Interviewer: The target is a carboxypeptidase regulatory-like domain-containing protein from Rhodothermus.

Target sequence: MQWMPRHYLLILPGLLLWAGCLGDLPRDNPLDPKSDRYEPRGRLEGWVTRLYPPYPPLADVPVRLLPATDSLQEGRLAYTGPDGRFVFEALPPGSYYLQVQAQGFRALQDTLRVAITAGQTRTVTLRLNALPRFTAYAAVTVHISRWWPATDLYRLEIEAIVTDPDDVRDVMRVWLHIPALNFADTLQAVQPAGRFFKALLQQELPVNSLHDLLGYPLYLGAYDRTGDTVYTPAFQLVRVIEDVPVALRPRGLATVDTTRPVLRWEPIALPFSFTYRIDLVRREADLDIPVLTLTGLPASQDSIRVPQPLASGVYYWTVSVVDTFGNRSRSKEAGFQVP

Starting binder: GKSEEFMEDIFNEYQKKAGINLTLKQLEKLFEFFEEWKKTGKMPSSSMGGFAEALSVFEELEDQLKEKGFTDEEINEFFEELYEDFEKKEKKKK

Predicted starting complex, target first:
């Protein structure tokens, strides 16, 4: 049996009075045209392009829009289309930060502040600077045996290829960095353009031996005219080849009996994959004239016939072992004569 | 002259000390090589003391020293001692 006598009637009129007062509740749905908070939405559109004329568009670039007044709100994300265009619809009026992060590019500004006005479209153009990029790089060790000076030469050789996708910017500096040694040194630009090279003798490095470099991470850095800097990932030297091959014959200023002599060396056994390299040089007055370089000779090979007739003169040759990383060890010079 | 006596003394010293069989002419060619290298820091030209002749002397010395059981390190030390003797000869010329 329900218990709602005369108290229920008093409660019922009181509930109706309370219901009547509730008719003045604030309207805070911003999409309701009758809301006290109703504001027409704004719109932001724009383009993302490269920095330099003719301003090619950048497709598939993420563009982020962050409200400036509420750091707890999540931003919006849009991607540029094939024409570089992006759009943000239905924005509450206010201030925003616009951020663009494209791989291999740096914006002219890290953030751009934009104001969105009710019922209006704001248009912007964002131009991105392409960063320099390492397309190839390597470091190798080189061990050179020689008759004189009697001390073997050990050096580190570093090579890099750096490109500028915008073609209108020049790479200003490329350098080697070895953080564990607090060491850095600038590579020199060489031909063709975009190539950089450095050779460092063992005594020019803060080590007792190139072997001490094995296991230290190496980095290359580059910067361009705008001051944008990039680094390679860490890379490492693999080995120093101590074993030295031997050029057996011709040697000792022997006069050969053919214009196409057979160059013979002592085969060597190493615990890693390698090939032989042959360098042949003609001595002419004060000049060393490179005549021939043969590479990729199998580790089982111990001789090769010079593939083209040699002119009369004095020559020397060397044989090197070259591992799969490009580290090498070179024999002493062997001299001979062609009549 | 004094130059010839010094070269003969060096020659005799190496014959006694290590049993090395070099001719006086070979030793002279090696010293001509050292003189040009010291002056320029480069391998001598074929017209100045014989680039290939000096290399053949180095090869001959290496062969003799290896036959006597010298290591590569000891052979390199021997070549450095030869250069030091060349330096002594250069001082006596003055």
């Amino acid at each position: 049996m329900q218990w709602m006598p005369r108290h229920y009637l008093l409660i019922l009129p009181g509930l109706l009075l309370w219901a009547g007062c509730l008719g003045d509740l604030p309207r805070d749905n911003p999409l309701d045209p009758k809301s006290d908070r109703y504001e027409p939405r704004g719109r932001l559109e724009g383009w993302v392009t490269r920095l330099y004329p003719p301003y090619p568009p950048l497709a598939d670039v993420p563009v982020r829009l962050l409200p400036a007044t509420d750091s707890l709100q999540e931003g919006r994300l849009a991607y540029t289309g094939p024409d570089g265009r992006f759009v943000f619809e239905a924005l509450p009026p206010g201030s925003y930060y616009l951020q663009v992060q494209a791989q291999g590019f740096r914006a002219l500004q890290d953030t751009l502040r934009v104001a969105i006005t009710a019922g209006q479209t704001r248009t912007v153009t964002l131009r991105l600077n392409a960063l320099p990029r390492f397309t190839a790089y390597a470091a190798v060790t080189v061990h050179i045996s020689r008759w004189w000076p009697a001390t073997d030469l050990y050096r580190l050789e570093i090579e890099a290829i750096v490109t500028d996708p915008d073609d209108v910017r020049d790479v200003m500096r490329v350098w080697l960095h070895i953080p564990a040694l607090n060491f850095a040194d600038t590579l020199q630009a060489v031909q063709p353009a975009g190539r950089f090279f450095k050779a460092l003798l063992q005594q020019e490095l803060p080590v007792n031996s190139l072997h001490d470099l094995l296991g230290y991470p190496l980095y290359l850095g580059a910067y361009d005219r705008t001051g944008d800097t990039v680094y390679t990932p860490a890379f490492q030297l693999v080995r120093v080849i101590e074993d030295v091959p031997v050029a057996l014959r011709p040697r000792g200023l022997a006069t050969v009996d053919t214009t196409r002599p057979v160059l013979r060396w002592e085969p060597i056994a190493l615990p890693f994959s390698f090939t032989y390299r042959i360098d042949l040089v003609r001595r002419e007055a004060d000049l060393d004239i490179p005549v021939l370089t043969l590479t990729g000779l199998p580790a089982s090979q111990d001789s090769i016939r010079v593939p083209q007739p040699l002119a009369s003169g004095v020559y020397y040759w060397t044989v090197s072992v070259v591992d799969t990383f490009g580290n090498r060890s070179r024999s002493k010079e062997a001299g001979f004569q062609v009549p | 002259g004094k130059s010839e006596e010094f070269m003969e003394d060096i020659f005799n010293e190496y014959q006694k000390k290590a049993g090395i069989n070099l001719t006086l002419k070979q030793l002279e060619k090696l010293f001509e090589f050292f003189e040009e290298w010291k002056k320029t820091g480069k391998m001598p030209s074929s017209s100045m003391g014989g680039f290939a002749e000096a290399l053949s002397v180095f090869e001959e010395l290496e062969d003799q020293l290896k036959e006597k059981g010298f290591t590569d390190e000891e052979i390199n030390e021997f070549f450095e001692e030869l250069y030091e003797d060349f330096e002594k000869k250069e001082k006596k010329k003055k």

Designer: All structures and binding outcomes here come from prediction, not experiment.

Interviewer: What happens with G49→K and S56→A in the binder?

Designer: Predicted binding is stronger, so this becomes the working design. Loop position 49 had no stable contact, and lysine now rests against the target's acidic D286. In helix 3, A56 meets target G252 as serine did. The loop also rearranges its hydrogen bonds, with S45 reaching target W148's backbone. Neither change can be credited alone.

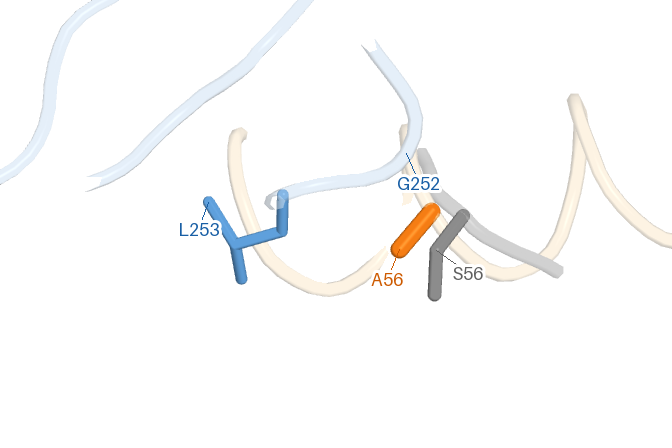
S56→A beside target G252 and L253, with the old side chain gray, the new one orange and target residues blue. In every panel, a dashed line is a polar contact in that particular model; the discussion ignores those that don't recur across predictions.

Interviewer: And S45→L, M48→Q and F58→Y?

Designer: They badly underperform in silico. Loop residue L45 touches target W148 but cannot make serine's hydrogen bond, while Q48 keeps the backbone bond to target R283. Y58 in helix 3 still meets target W147 and W148, but binder F79 loses W148. Added bulk may crowd these tryptophans.

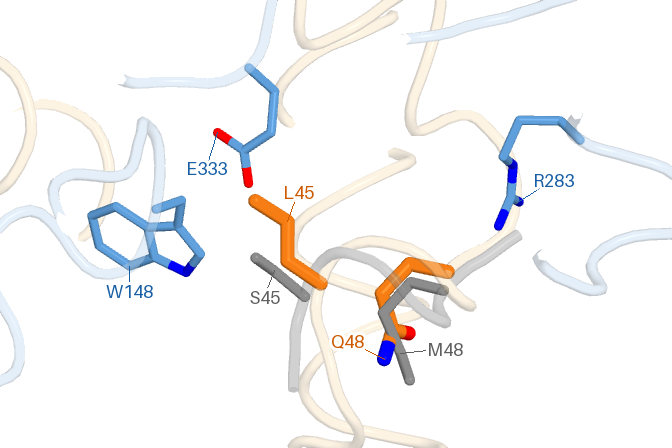
S45→L and M48→Q with target W148, R283 and E333.

Interviewer: What about F34→A, E59→K, F79→I and E80→D?

Designer: The predicted effect is strongly negative, with no reliable placement of the binder. F34 in helix 2 and F79 and E80 in helix 4 all touched target W148, so smaller residues may leave it exposed. In helix 3, lysine replaces a salt-bridge partner of target R251 with a like charge.

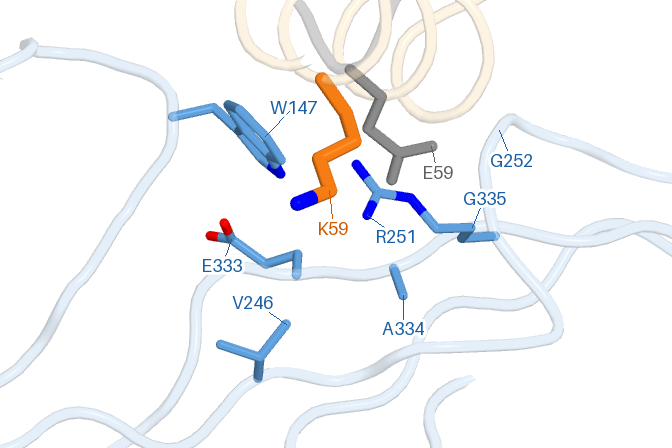
E59→K overlaid on the earlier pose, near target W147, R251 and G252.

Interviewer: How do F34→E, S47→D, E59→D and E62→L fare?

Designer: Predicted binding is far weaker, and the pose is uncertain. Plausible costs include a charge replacing F34's ring against target W148, and leucine removing E62's salt bridge to target K332. Loop position 47 also brings an acid near target D286 and D288.

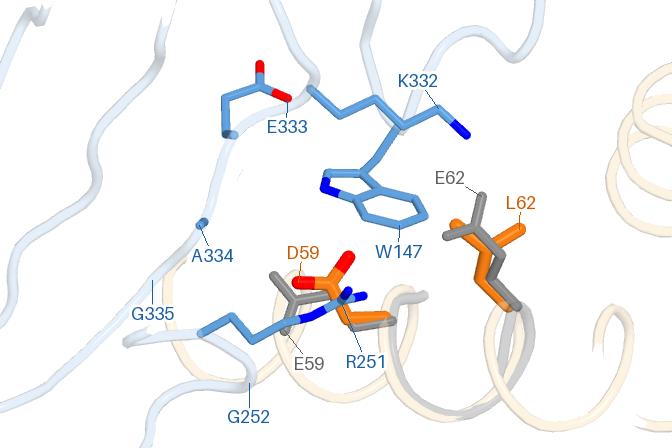
E59→D and E62→L overlaid on the earlier pose, near target W147, R251 and K332.

Interviewer: Consider I20→V, S47→G, E59→T and E80→R.

Designer: They are predicted to improve binding and enter the working design. T59 stays against target W147, R251 and G252, while binder E62 takes over the R251 salt bridge. R80 hydrogen-bonds to the backbone of target A150, which glutamate merely touched. G47's backbone bonds to target R283, perhaps helped by glycine's flexibility. Loop residue V20 makes no lasting contact.

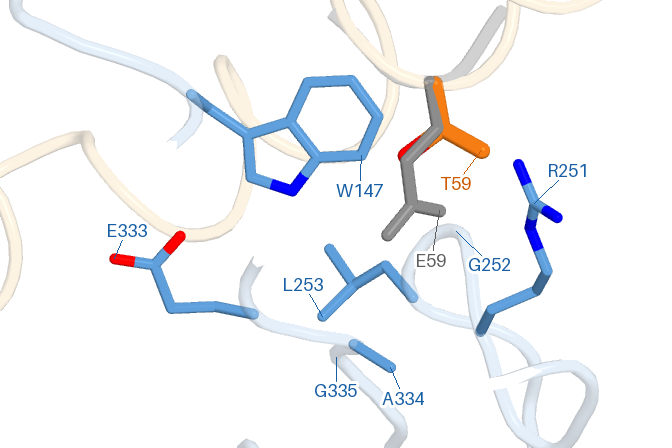
E59→T beside target W147, R251 and G252.

Interviewer: What comes of S46→N, A52→V and E87→D?

Designer: This design outperforms in silico and becomes the working design. In the loop, N46 keeps serine's hydrogen bond to target D288, gives up Y316 and bonds to R283 through its backbone. In helix 3, V52 reaches beyond target L253 to R283 and V314, plausibly filling space that alanine left. D87 in helix 4 stays off the interface.

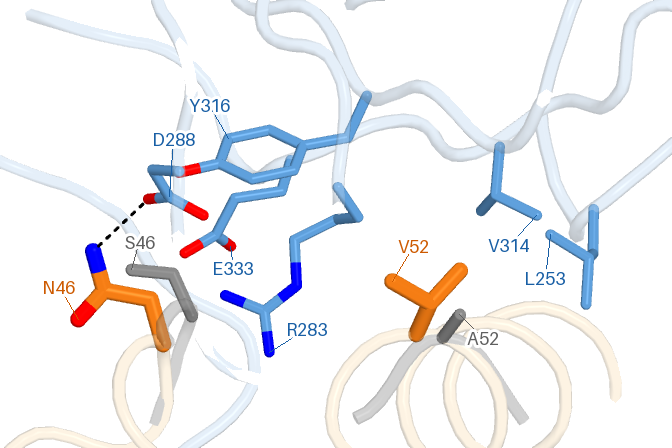
S46→N and A52→V among target L253, R283, D288 and V314.

Interviewer: And W37→Y with Y83→A?

Designer: They are predicted to impair binding severely. Y37 in helix 2 still touches target W148 and P149, and A83 in helix 4 still touches W148, but both offer less surface. Binder S45 and N46 lose their hydrogen bonds to the target, suggesting that the large rings help position the loop.

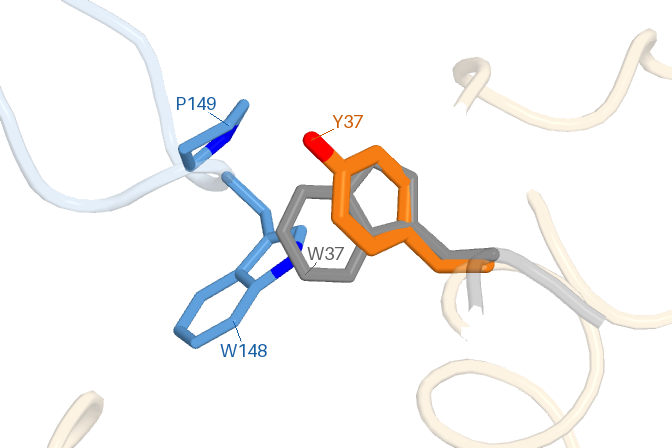
W37→Y against target W148 and P149.

Interviewer: What do L55→V, E62→P and R80→K do?

Designer: Predicted binding falls sharply, and no dependable pose emerges. L55 lay against target W147 and E333, and R80 bonded to A150. Proline is my main suspect: it removes E62's salt bridges to target R251 and K332 and probably distorts helix 3.

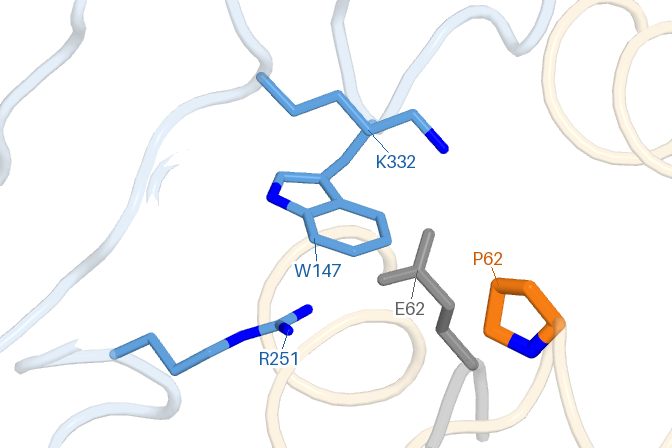
E62→P overlaid on the earlier pose, near target W147, R251 and K332.

Interviewer: How about Q15→K, M43→K and K93→L?

Designer: Predicted binding is essentially unchanged, so the working design stays. These positions, in helix 1, the loop and helix 4, make no persistent target contact before or after.

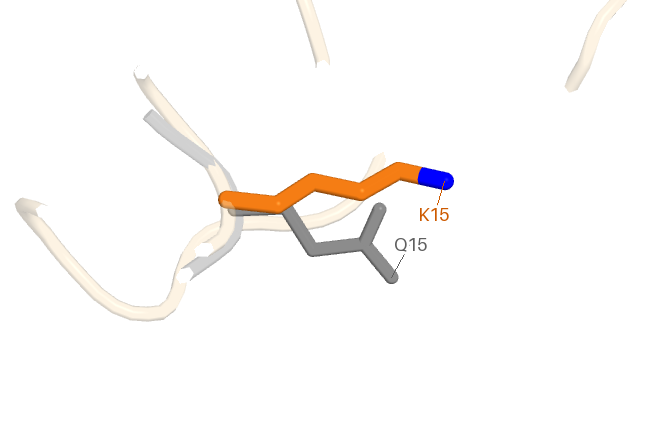
Q15→K, with no target residue near enough to draw.

Interviewer: Take A18→Y, L55→V, E62→D and E84→K.

Designer: The predicted effect is positive, and the working design adopts them. V55 retains leucine's contacts with target W147 and E333. D62 keeps W147 and the R251 salt bridge but loses K332. Y18 in helix 1 and K84 in helix 4 sit off the interface. The contacts don't explain the gain, though valine is evidently tolerated at 55.

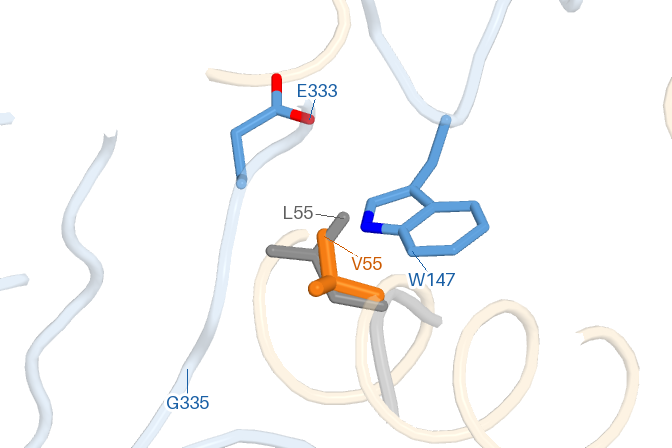
L55→V beside target W147, E333 and G335.

Interviewer: What follows from F33→V and M48→A?

Designer: The design underperforms in silico. V33 in helix 2 still meets target W148, but without a ring. A48 trades its backbone bond to target R283 for one to A285. Binder S45 and N46 lose their hydrogen bonds to the target, which may outweigh the new contacts nearby.

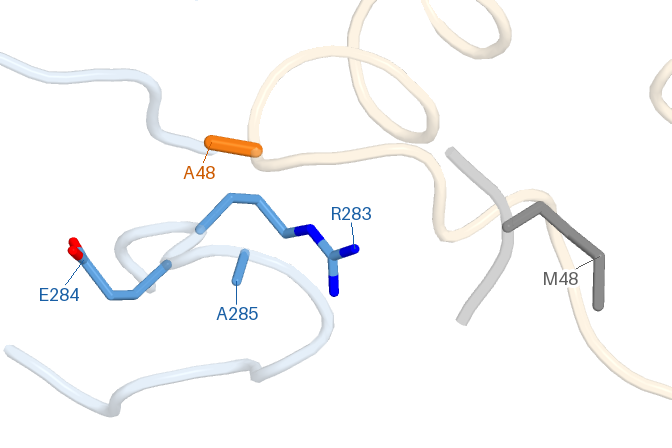
M48→A near target R283, E284 and A285, with the old binder overlaid on the new pose.

Interviewer: And G47→Y, M48→Q, T59→N and F79→D?

Designer: Predicted binding is much weaker, with no trustworthy pose. Aspartate puts a charge where F79 nestled against target W147, W148 and A150, probably a heavy cost. Tyrosine may also constrain the loop, where glycine only grazed target D286.

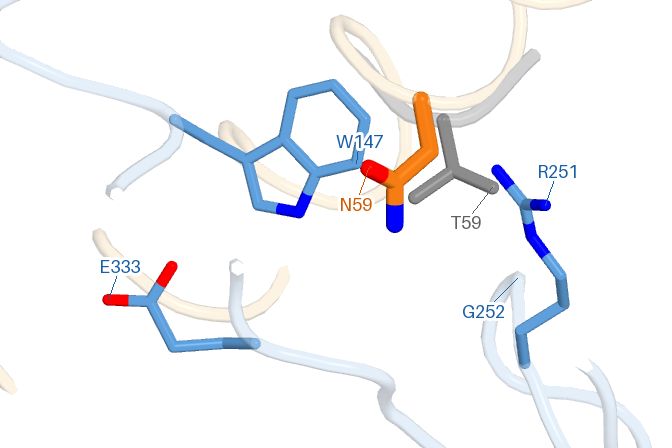
T59→N overlaid on the earlier pose, near target W147, R251 and G252.

Interviewer: What about F51→E, E53→A, A56→L and R80→K?

Designer: The predicted effect is heavily negative. In helix 3, F51 lay against target R283, Y316 and E333. Glutamate gains a salt bridge to R283 but loses the ring's packing and approaches the like-charged E333, probably a poor trade. A53 and L56 lose touch with target L253, and K80's hydrogen bond shifts from target A150 to T151.

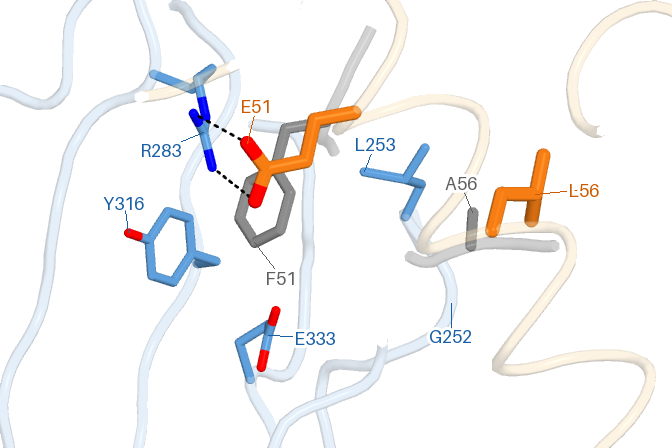
F51→E and A56→L among target G252, L253, R283, Y316 and E333.

Interviewer: How do F34→Q, E53→I, D63→E and F79→N turn out?

Designer: They underperform by a wide margin in silico, leaving the pose unresolved. Polar amides replace phenylalanines that covered target W148, a likely cause. Lengthening D63 in helix 3 might also disturb its salt bridge to target R251.

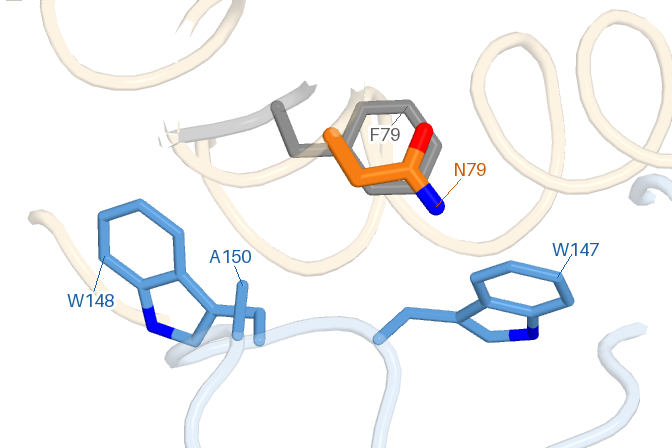
F79→N overlaid on the earlier pose, near target W147, W148 and A150.

Interviewer: And E28→Q, S45→A, K49→P and V55→I?

Designer: The predicted effect is about neutral, so they are not kept. P49 still touches target D286, I55 keeps W147 and E333, and Q28 in helix 2 stays off the interface. A45 touches target W148 without serine's hydrogen bond, so that bond appears dispensable here.

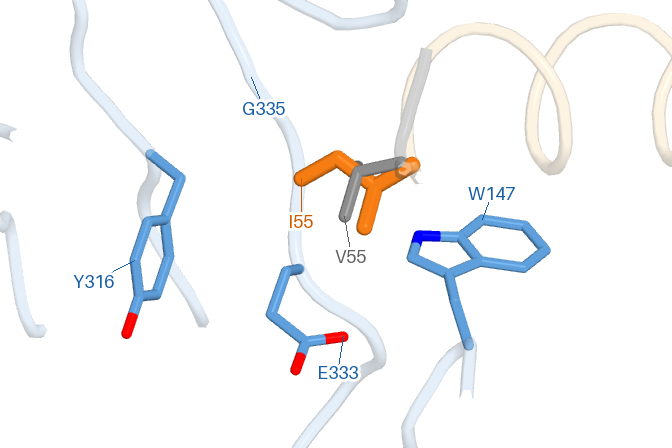
V55→I beside target W147, Y316 and E333.

Interviewer: Which design is best overall?

Designer: The working design that adopted A18→Y, L55→V, E62→D and E84→K. Its predicted binding is far stronger than the starting binder's, with a confidently modelled interface.

Final sequence: GKSEEFMEDIFNEYQKKYGVNLTLKQLEKLFEFFEEWKKTGKMPSNGMKGFVEAVAVFTELDDQLKEKGFTDEEINEFFRELYKDFDKKEKKKK

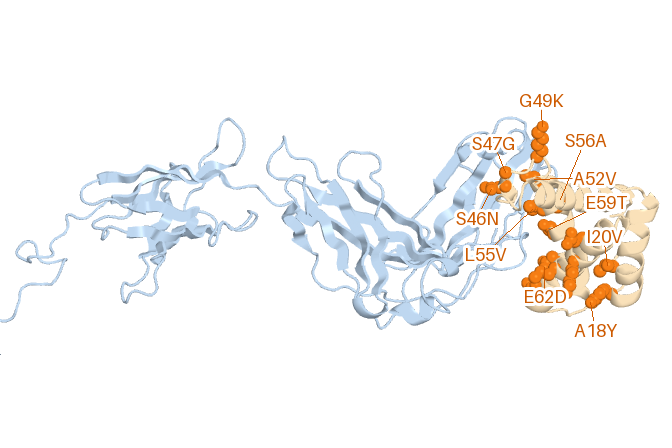
The final complex, with the target pale blue, the binder pale orange and side chains that differ from the start as orange spheres.

Interviewer: What does this target want from a binder?

Designer: The predictions favor aromatic cover for target W147 and W148, supplied by binder F33, F34, W37, F58, F79 and Y83. In helix 3, they favor F51 against target R283 and Y316, compact residues at 52, 56 and 59, an aliphatic one at 55, and acids at 62 and 63 facing target R251. The loop does well with a small residue at 45, N46 bonding to target D288, and backbone bonds to R283. Arginine at 80 suits target A150's backbone.

Because changes came in groups, individual blame is uncertain, but the predictions argue against shrinking those aromatics or making them polar, against bulk at 45 or 47, and against lysine at 59 or proline at 62.